# Nanobody mutations at a loop-rich site on a Bacillaceae isochorismatase

This site on a Bacillaceae isochorismatase posed a mixed chemical problem. It consisted mostly of loops, in which nonpolar side chains lay among charged groups and exposed backbone. A binder had to cover the greasy patches without leaving buried polar groups short of hydrogen bonds.

Target sequence: MSSALIIIDVQKGMFPAGAAVYKGDGLIFTIQNLLGKARAAGVPVIYIQHNAPAGKPLEYGTEGWKIHEGIKPRSVDVIVQKTTPDSFFHTTLDKELNKKGIDHLYLAGIQTEACVDTTCRSAFGKGYKVTLVSDAHSTWDSGELTAKQIINHHNGVLRWFADVYPADEIEFAAAQPASEMRGE

Starting nanobody sequence: EVQLVESGGGLVQPGGSLTLSCAASGFTISTYFMAWYRQAPGKKRELVAGITTSGGAFYMDSVKGRFTISRDNAKNSVYLQMNSLRAEDTAVYYCAASRNGGVFFPGDDDYWGQGTLVTVSS

A model of the two together, with the target as the first chain:
């Protein structure tokens, strides 16, 4: 079993001063720790970058569209572009994962109830094993629900589709040589 | 029927002030992210300011310190106080609402107003 760390939509436009995503500094710190663990274990890191329409904070090609500088991709990392909440729908993600022999995804990112939720369920439906990092996804208040309530609810309901663990309990499995994965 | 109706636009001299209002009907703004966009002649529409359901506000750099967005959930209204106005602030200003953060994120906003014209000229 080979795993990858998937970082969903953690882009500058999610962190405007005064209206950043709930506990955004803590989110970045937690993802930095996950990145350190993944890189030490030789686990691939894949960034999902959302391309929003004109006028939106994540508008393609703008400052807000850029991956957050606190988690800057390395040259070896894969960046996958998307235009819907589903990181697989009409994207290269499935192809990139298959190319690396990956069948286990660790999910982090924004928004808990949108792109993280959708990607989690889509990955499960495609046959991937999914681990949701319980303290590495966030959102905003929405309707009568606080961000904290949304996060806590999703850490419960998404257990139908994923194992759910905090970042401090994550131990990435060492990457398997590709020849062993193809040895059927 | 859902509507957002902007008002308060007009002609003002450079350095002047205006307050734009956006009144919502058919839904309760308390559960929505609210924003002001503007579109100058021959330019793309751009986000000017936004305010979260909990009152956190943000601004594009060129208006920071001059503009203030606020919401009054009891009056179901959002406001844009514009101070120290400049010629480049001339535009049609639009109010927009999004339930799930669409003002910030992917997808179209749920609702848009018709716009109110602000002209800043000497």

All structures and changes in binding were predictions, not measurements. Residues were numbered sequentially along each chain, not by an antibody convention. Each variant was made from the parent, meaning the best design up to that point.

## Phe33 to Tyr

The predicted interaction of the Phe33 to Tyr variant lost strength against the parent. In CDR1, Phe33 had rested against target Trp140, whereas the variant could not be placed reliably. The added hydroxyl may have been poorly accommodated at this aromatic contact. Phe33 was kept.

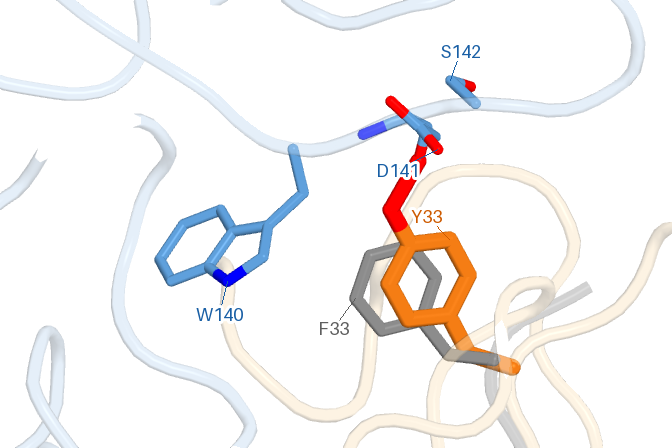
Phe33 to Tyr, with the old side chain in gray, the new one in orange, and target Trp140, Asp141 and Ser142 in blue. These views use one predicted model apiece and draw its polar contacts as dashes; the text follows the consensus of the predictions, so the two can differ.

## Gly102 to Gln, Phe104 to Thr, Phe105 to Val and Asp109 to Leu

This CDR3 variant was predicted to bind far less strongly than the parent and was dropped. Binder Gly102 had hydrogen-bonded through its backbone to target Lys56, which also formed a salt bridge with binder Asp109. Binder Phe104 and Phe105 had lain against target Pro57 and Gln111, respectively. No dependable pose emerged, and the effects of losing the rings, the charge and glycine's flexibility could not be separated.

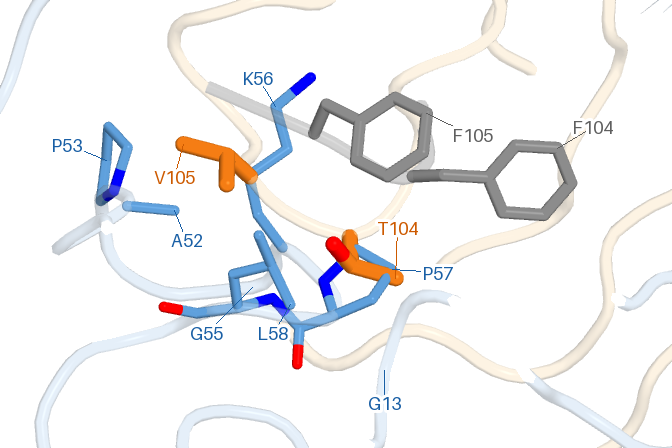
Phe104 to Thr and Phe105 to Val, overlaid on the parent's pose near target residues including Lys56, Pro57 and Leu58.

## Phe104 to Thr

The computed outcome of Phe104 to Thr alone was strongly negative for binding. The CDR3 ring had packed against target Pro57, and without it the binding mode became uncertain. Aromatic faces pair well with proline, a contact that small, polar threonine probably could not replace. The parent stood.

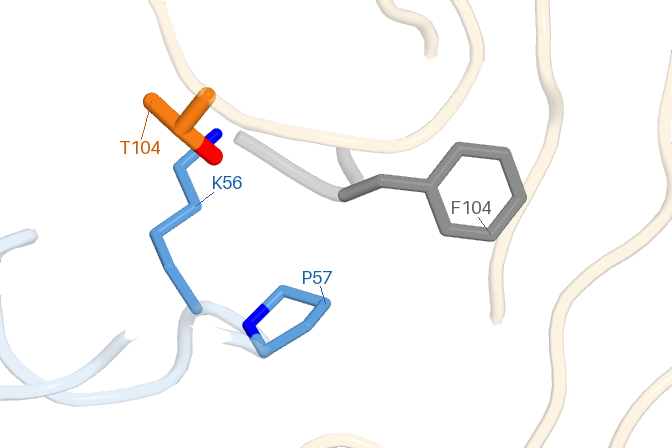
Phe104 to Thr, overlaid on the parent's pose beside target Lys56 and Pro57.

## Pro106 to Leu

Applied to the parent, Pro106 to Leu greatly favored predicted binding. In CDR3, proline had packed against target His50. Leucine kept that contact, reached target Met14 and made a backbone hydrogen bond to His50. Its longer side chain and freer backbone, which has the NH that proline lacks, may both have helped.

Nearby, binder Phe105 shifted from target Gln111 to Pro57, while binder Gly102 and Phe104 gained backbone hydrogen bonds to target Gln111 and Lys56, respectively. This variant became the parent.

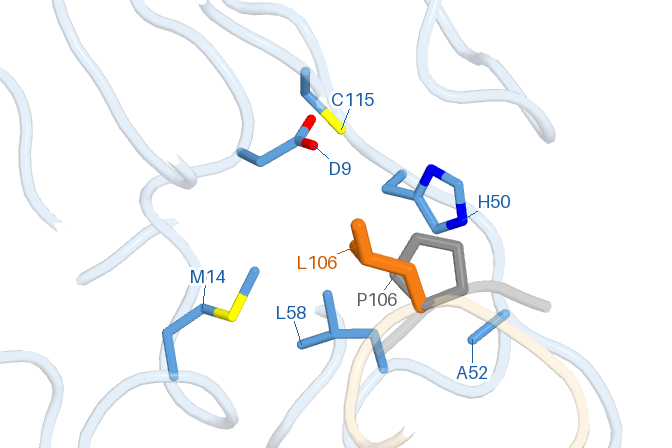
Pro106 to Leu among target residues including Met14, His50 and Leu58.

## Val103 to Phe

With Val103 to Phe, the modelled complex seemed about as tightly bound as before. Either side chain at this CDR3 position only grazed target Lys56. Binder framework residues Tyr37 and Lys44 gained packing against target Lys56 and Ala54, but binder Leu106 lost its hydrogen bond to target His50. These shifts may have cancelled, and the mutation was not retained.

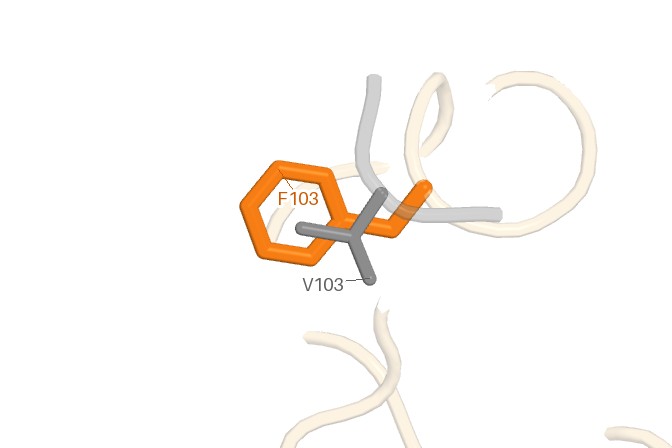
Val103 to Phe, with no target residue near enough to draw.

## Gly56 to Asn

The Gly56 to Asn variant roughly kept the parent's predicted interaction strength. This CDR2 glycine had skimmed target Gly18 and Ala19. Asparagine settled against Ala19, and binder Ser54 gained a hydrogen bond to target Asp141. The extra contacts brought no evident benefit, so the parent was unchanged.

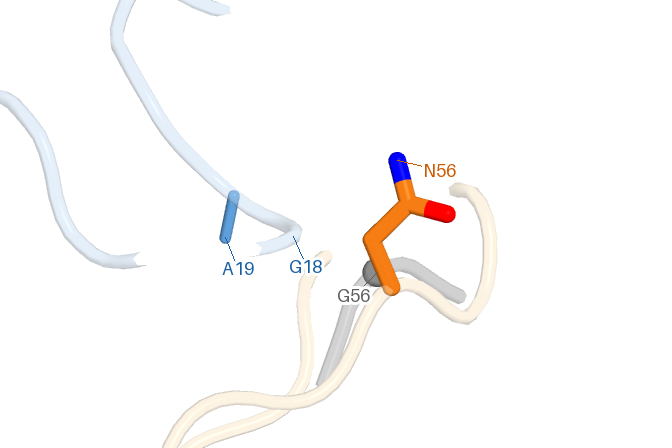
Binder Gly56 to Asn beside target Gly18 and Ala19.

## Phe58 to Leu, Ser98 to Thr, Gly102 to Leu and Phe104 to Val

This variant was expected to bind much less strongly than the parent and was set aside. In CDR2, Leu58 preserved the packing against target Pro16 and Ala19. In CDR3, Thr98 lost a marginal contact with target Lys56, and Leu102 lost the backbone hydrogen bond to target Gln111. Binder Val104 only brushed target Lys56 and Pro57, where phenylalanine had made a backbone hydrogen bond and packed. That echoed the threonine result, although no single mutation could be blamed.

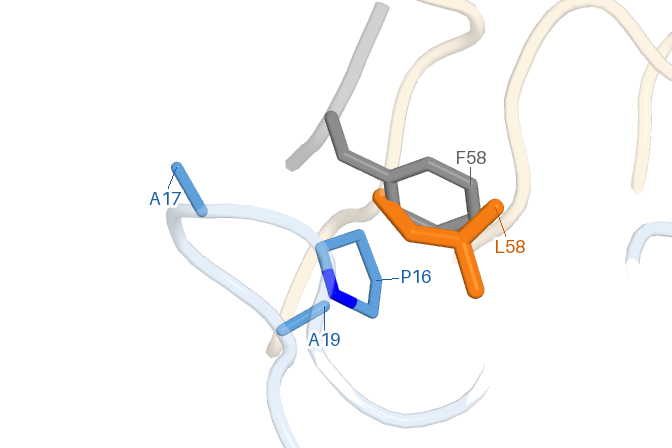
Phe58 to Leu beside target Pro16, Ala17 and Ala19.

## Ser54 to Tyr, Gly56 to Leu, Phe104 to Gln and Leu106 to His

Against the parent, the computed result was sharply negative for binding. Binder Ser54 and Gly56 had been peripheral, but Phe104 had engaged target Lys56 and Pro57, and binder Leu106 had engaged target Met14 and His50. The variant had no trustworthy pose. More polar side chains at those CDR3 packing positions were a plausible but unproven cause. None of the mutations was kept.

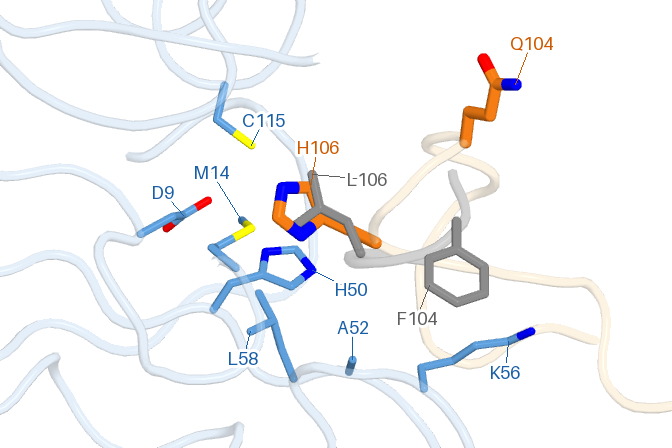
Leu106 to His and Phe104 to Gln near target residues including Met14, His50 and Lys56.

## Thr31 to Lys, Phe105 to Arg, Gly107 to Ser and Asp109 to Gly

Together, these mutations disfavored predicted binding and were discarded. In CDR1, Lys31 still lay against target Gly143. Binder Phe105 had covered target Gly13, Met14, Pro16, Pro57 and Trp140, whereas arginine instead hydrogen-bonded to target Gln111. Binder positions 104, 106 and 107 lost their backbone hydrogen bonds, and the salt bridge to target Lys56 passed from binder position 109 to Asp108. The new polar contacts apparently did not make up for these losses.

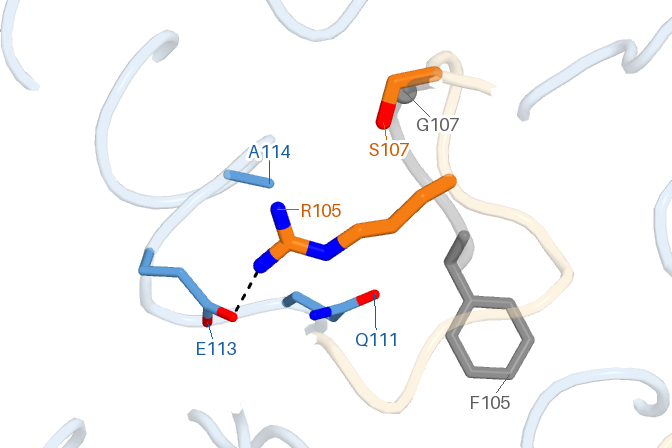
Phe105 to Arg and Gly107 to Ser near target Gln111, Glu113 and Ala114, with the parent overlaid on the new pose.

## Ala57 to Thr

With Ala57 to Thr, the predicted complex looked about as tightly bound as the parent's. Alanine in CDR2 had made glancing contact with target Ala17 and Gly18, and threonine added only a similar touch on target Ala19. The position seemed too peripheral for this change to matter, and alanine stayed.

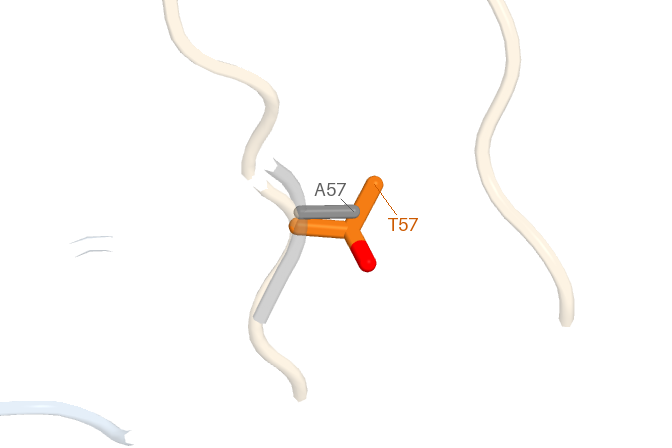
Ala57 to Thr, with no target residue within drawing distance.

## Asn100 to Leu

The modelled interaction of the Asn100 to Leu variant stayed near the parent's strength. This CDR3 asparagine had sat at the fringe of target Gln111 and Ser142, and leucine kept only the faint Ser142 contact. There was probably little to lose in this parent, which was retained.

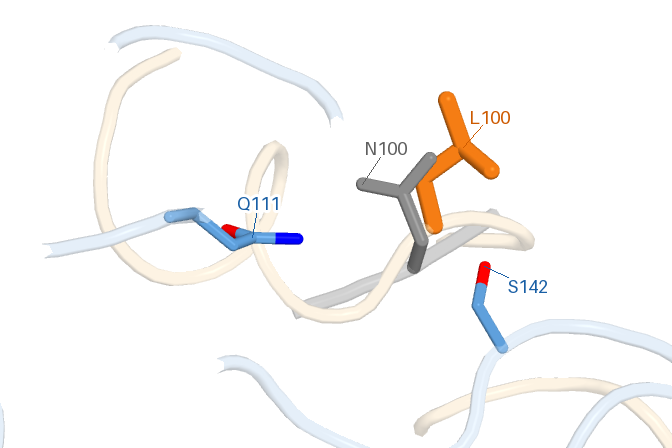
Asn100 to Leu near target Gln111 and Ser142.

## Phe58 to Glu

The Phe58 to Glu variant was predicted to bind far more weakly than the parent. The CDR2 ring had covered target Pro16 and Ala19, and with glutamate no convincing placement was found. Since leucine had preserved that packing, the likely problem was a carboxylate facing a nonpolar patch. Phe58 remained.

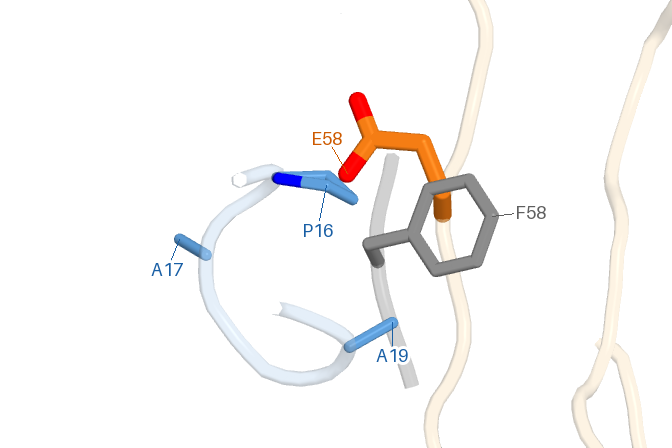
Phe58 to Glu beside target Pro16, Ala17 and Ala19.

## Thr52 to Pro, Thr53 to Ser, Leu106 to Val and Asp109 to Tyr

The computed effect of this set was heavily negative for binding, and it was not carried forward. In CDR2, Thr52 had packed against target Ala19, while Thr53 scarcely reached target Asp141. Binder Leu106 had contacted target Met14 and His50, and binder Asp109 had paired with target Lys56. With no reliable pose, backbone strain from proline, valine's shorter reach and the missing charge all remained possible causes.

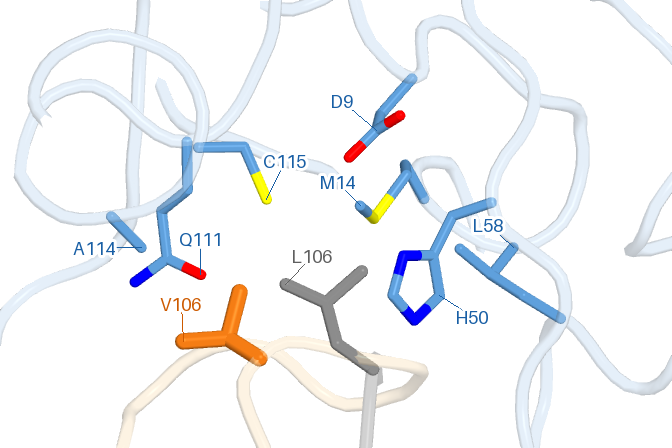
Leu106 to Val, overlaid on the parent's pose among target residues including Met14, His50 and Gln111.

## Phe33 to Val, Gly101 to Leu, Val103 to Ala and Asp109 to Met

Introduced into the parent, these mutations worked against predicted binding. Binder Val33 lost the contact with target Trp140, though binder Leu101 now packed there. Binder Ala103 remained marginal, and Met109 could not form the salt bridge to target Lys56. Binder Arg99 and Asn100 gained hydrogen bonds to target Gly143 and Gln111, while binder Gly102 and Leu106 lost theirs. The losses presumably outweighed the gains, and the parent stood.

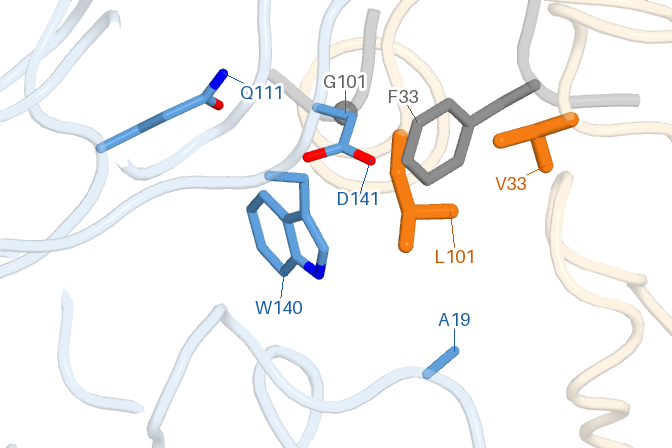
Gly101 to Leu and Phe33 to Val near target Ala19, Gln111, Trp140 and Asp141.

## Thr53 to Ser, Val103 to Phe, Phe105 to Leu and Leu106 to Tyr

With these mutations, the modelled complex seemed more tightly bound, and all were kept. Binder Ser53 and Phe103 touched the target only lightly, like their predecessors. Binder Leu105 gave up target Gly13 and Pro16, retained Met14, Pro57 and Trp140, and added a backbone-to-backbone hydrogen bond with target Leu58. Binder Tyr106 still packed against target Met14 and His50, without the hydrogen bond to His50, but also reached target Leu58 and Gln111 and hydrogen-bonded to the latter.

Binder Asn100 gained hydrogen bonds to target Gln111 and Glu113, and binder Arg99 bonded to the backbone of target Gly143, while binder Gly102 lost its bond to Gln111. Tyrosine's ring and hydroxyl plausibly suited its mixed surroundings, but its contribution was not isolated.

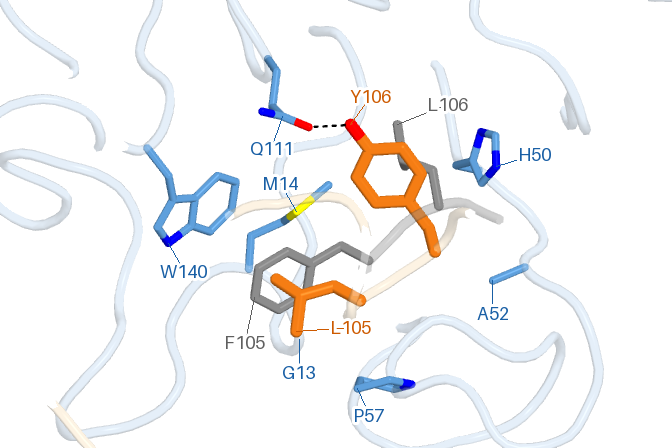
Phe105 to Leu and Leu106 to Tyr among target residues including Met14, His50, Pro57, Gln111 and Trp140.

## The resulting design

The best design carried Thr53 to Ser, Val103 to Phe, Phe105 to Leu and Pro106 to Tyr. It was predicted to bind far better than the starting nanobody, with moderate confidence in the modelled interface.

Final sequence: EVQLVESGGGLVQPGGSLTLSCAASGFTISTYFMAWYRQAPGKKRELVAGITSSGGAFYMDSVKGRFTISRDNAKNSVYLQMNSLRAEDTAVYYCAASRNGGFFLYGDDDYWGQGTLVTVSS

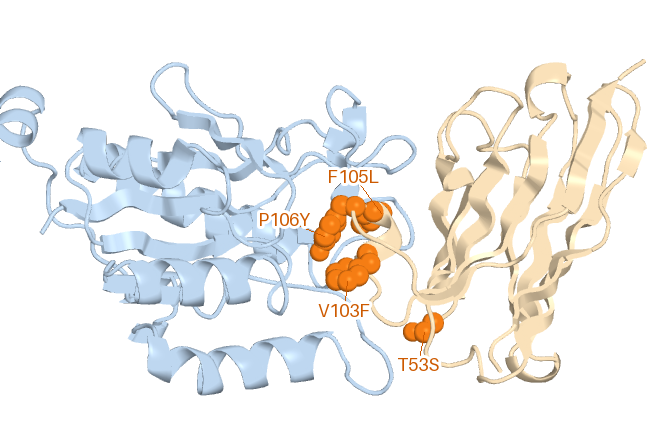
The whole final complex, with the target in pale blue, the binder in pale orange and side chains that differ from the start as orange spheres.

## What the predictions favored

The predictions favored an interface built around CDR3. Binder position 105 suited a large hydrophobic side chain against target Met14, Pro57 and Trp140. At binder position 106, facing target Met14 and His50, leucine was much preferred to proline, and tyrosine featured in the best combination. Phe104 was worth keeping, as apparently were the loop's backbone hydrogen bonds. An acidic residue at binder position 109 appeared useful opposite target Lys56, although it was never changed alone.

Outside CDR3, the models favored binder Phe33 against target Trp140 and a nonpolar side chain such as binder Phe58 over target Pro16 and Ala19. Single mutations at binder positions 56, 57, 100 and 103 made little difference. The clearest changes to avoid in the binder were an added hydroxyl at 33, a negative charge at 58 and a small polar replacement for the ring at 104.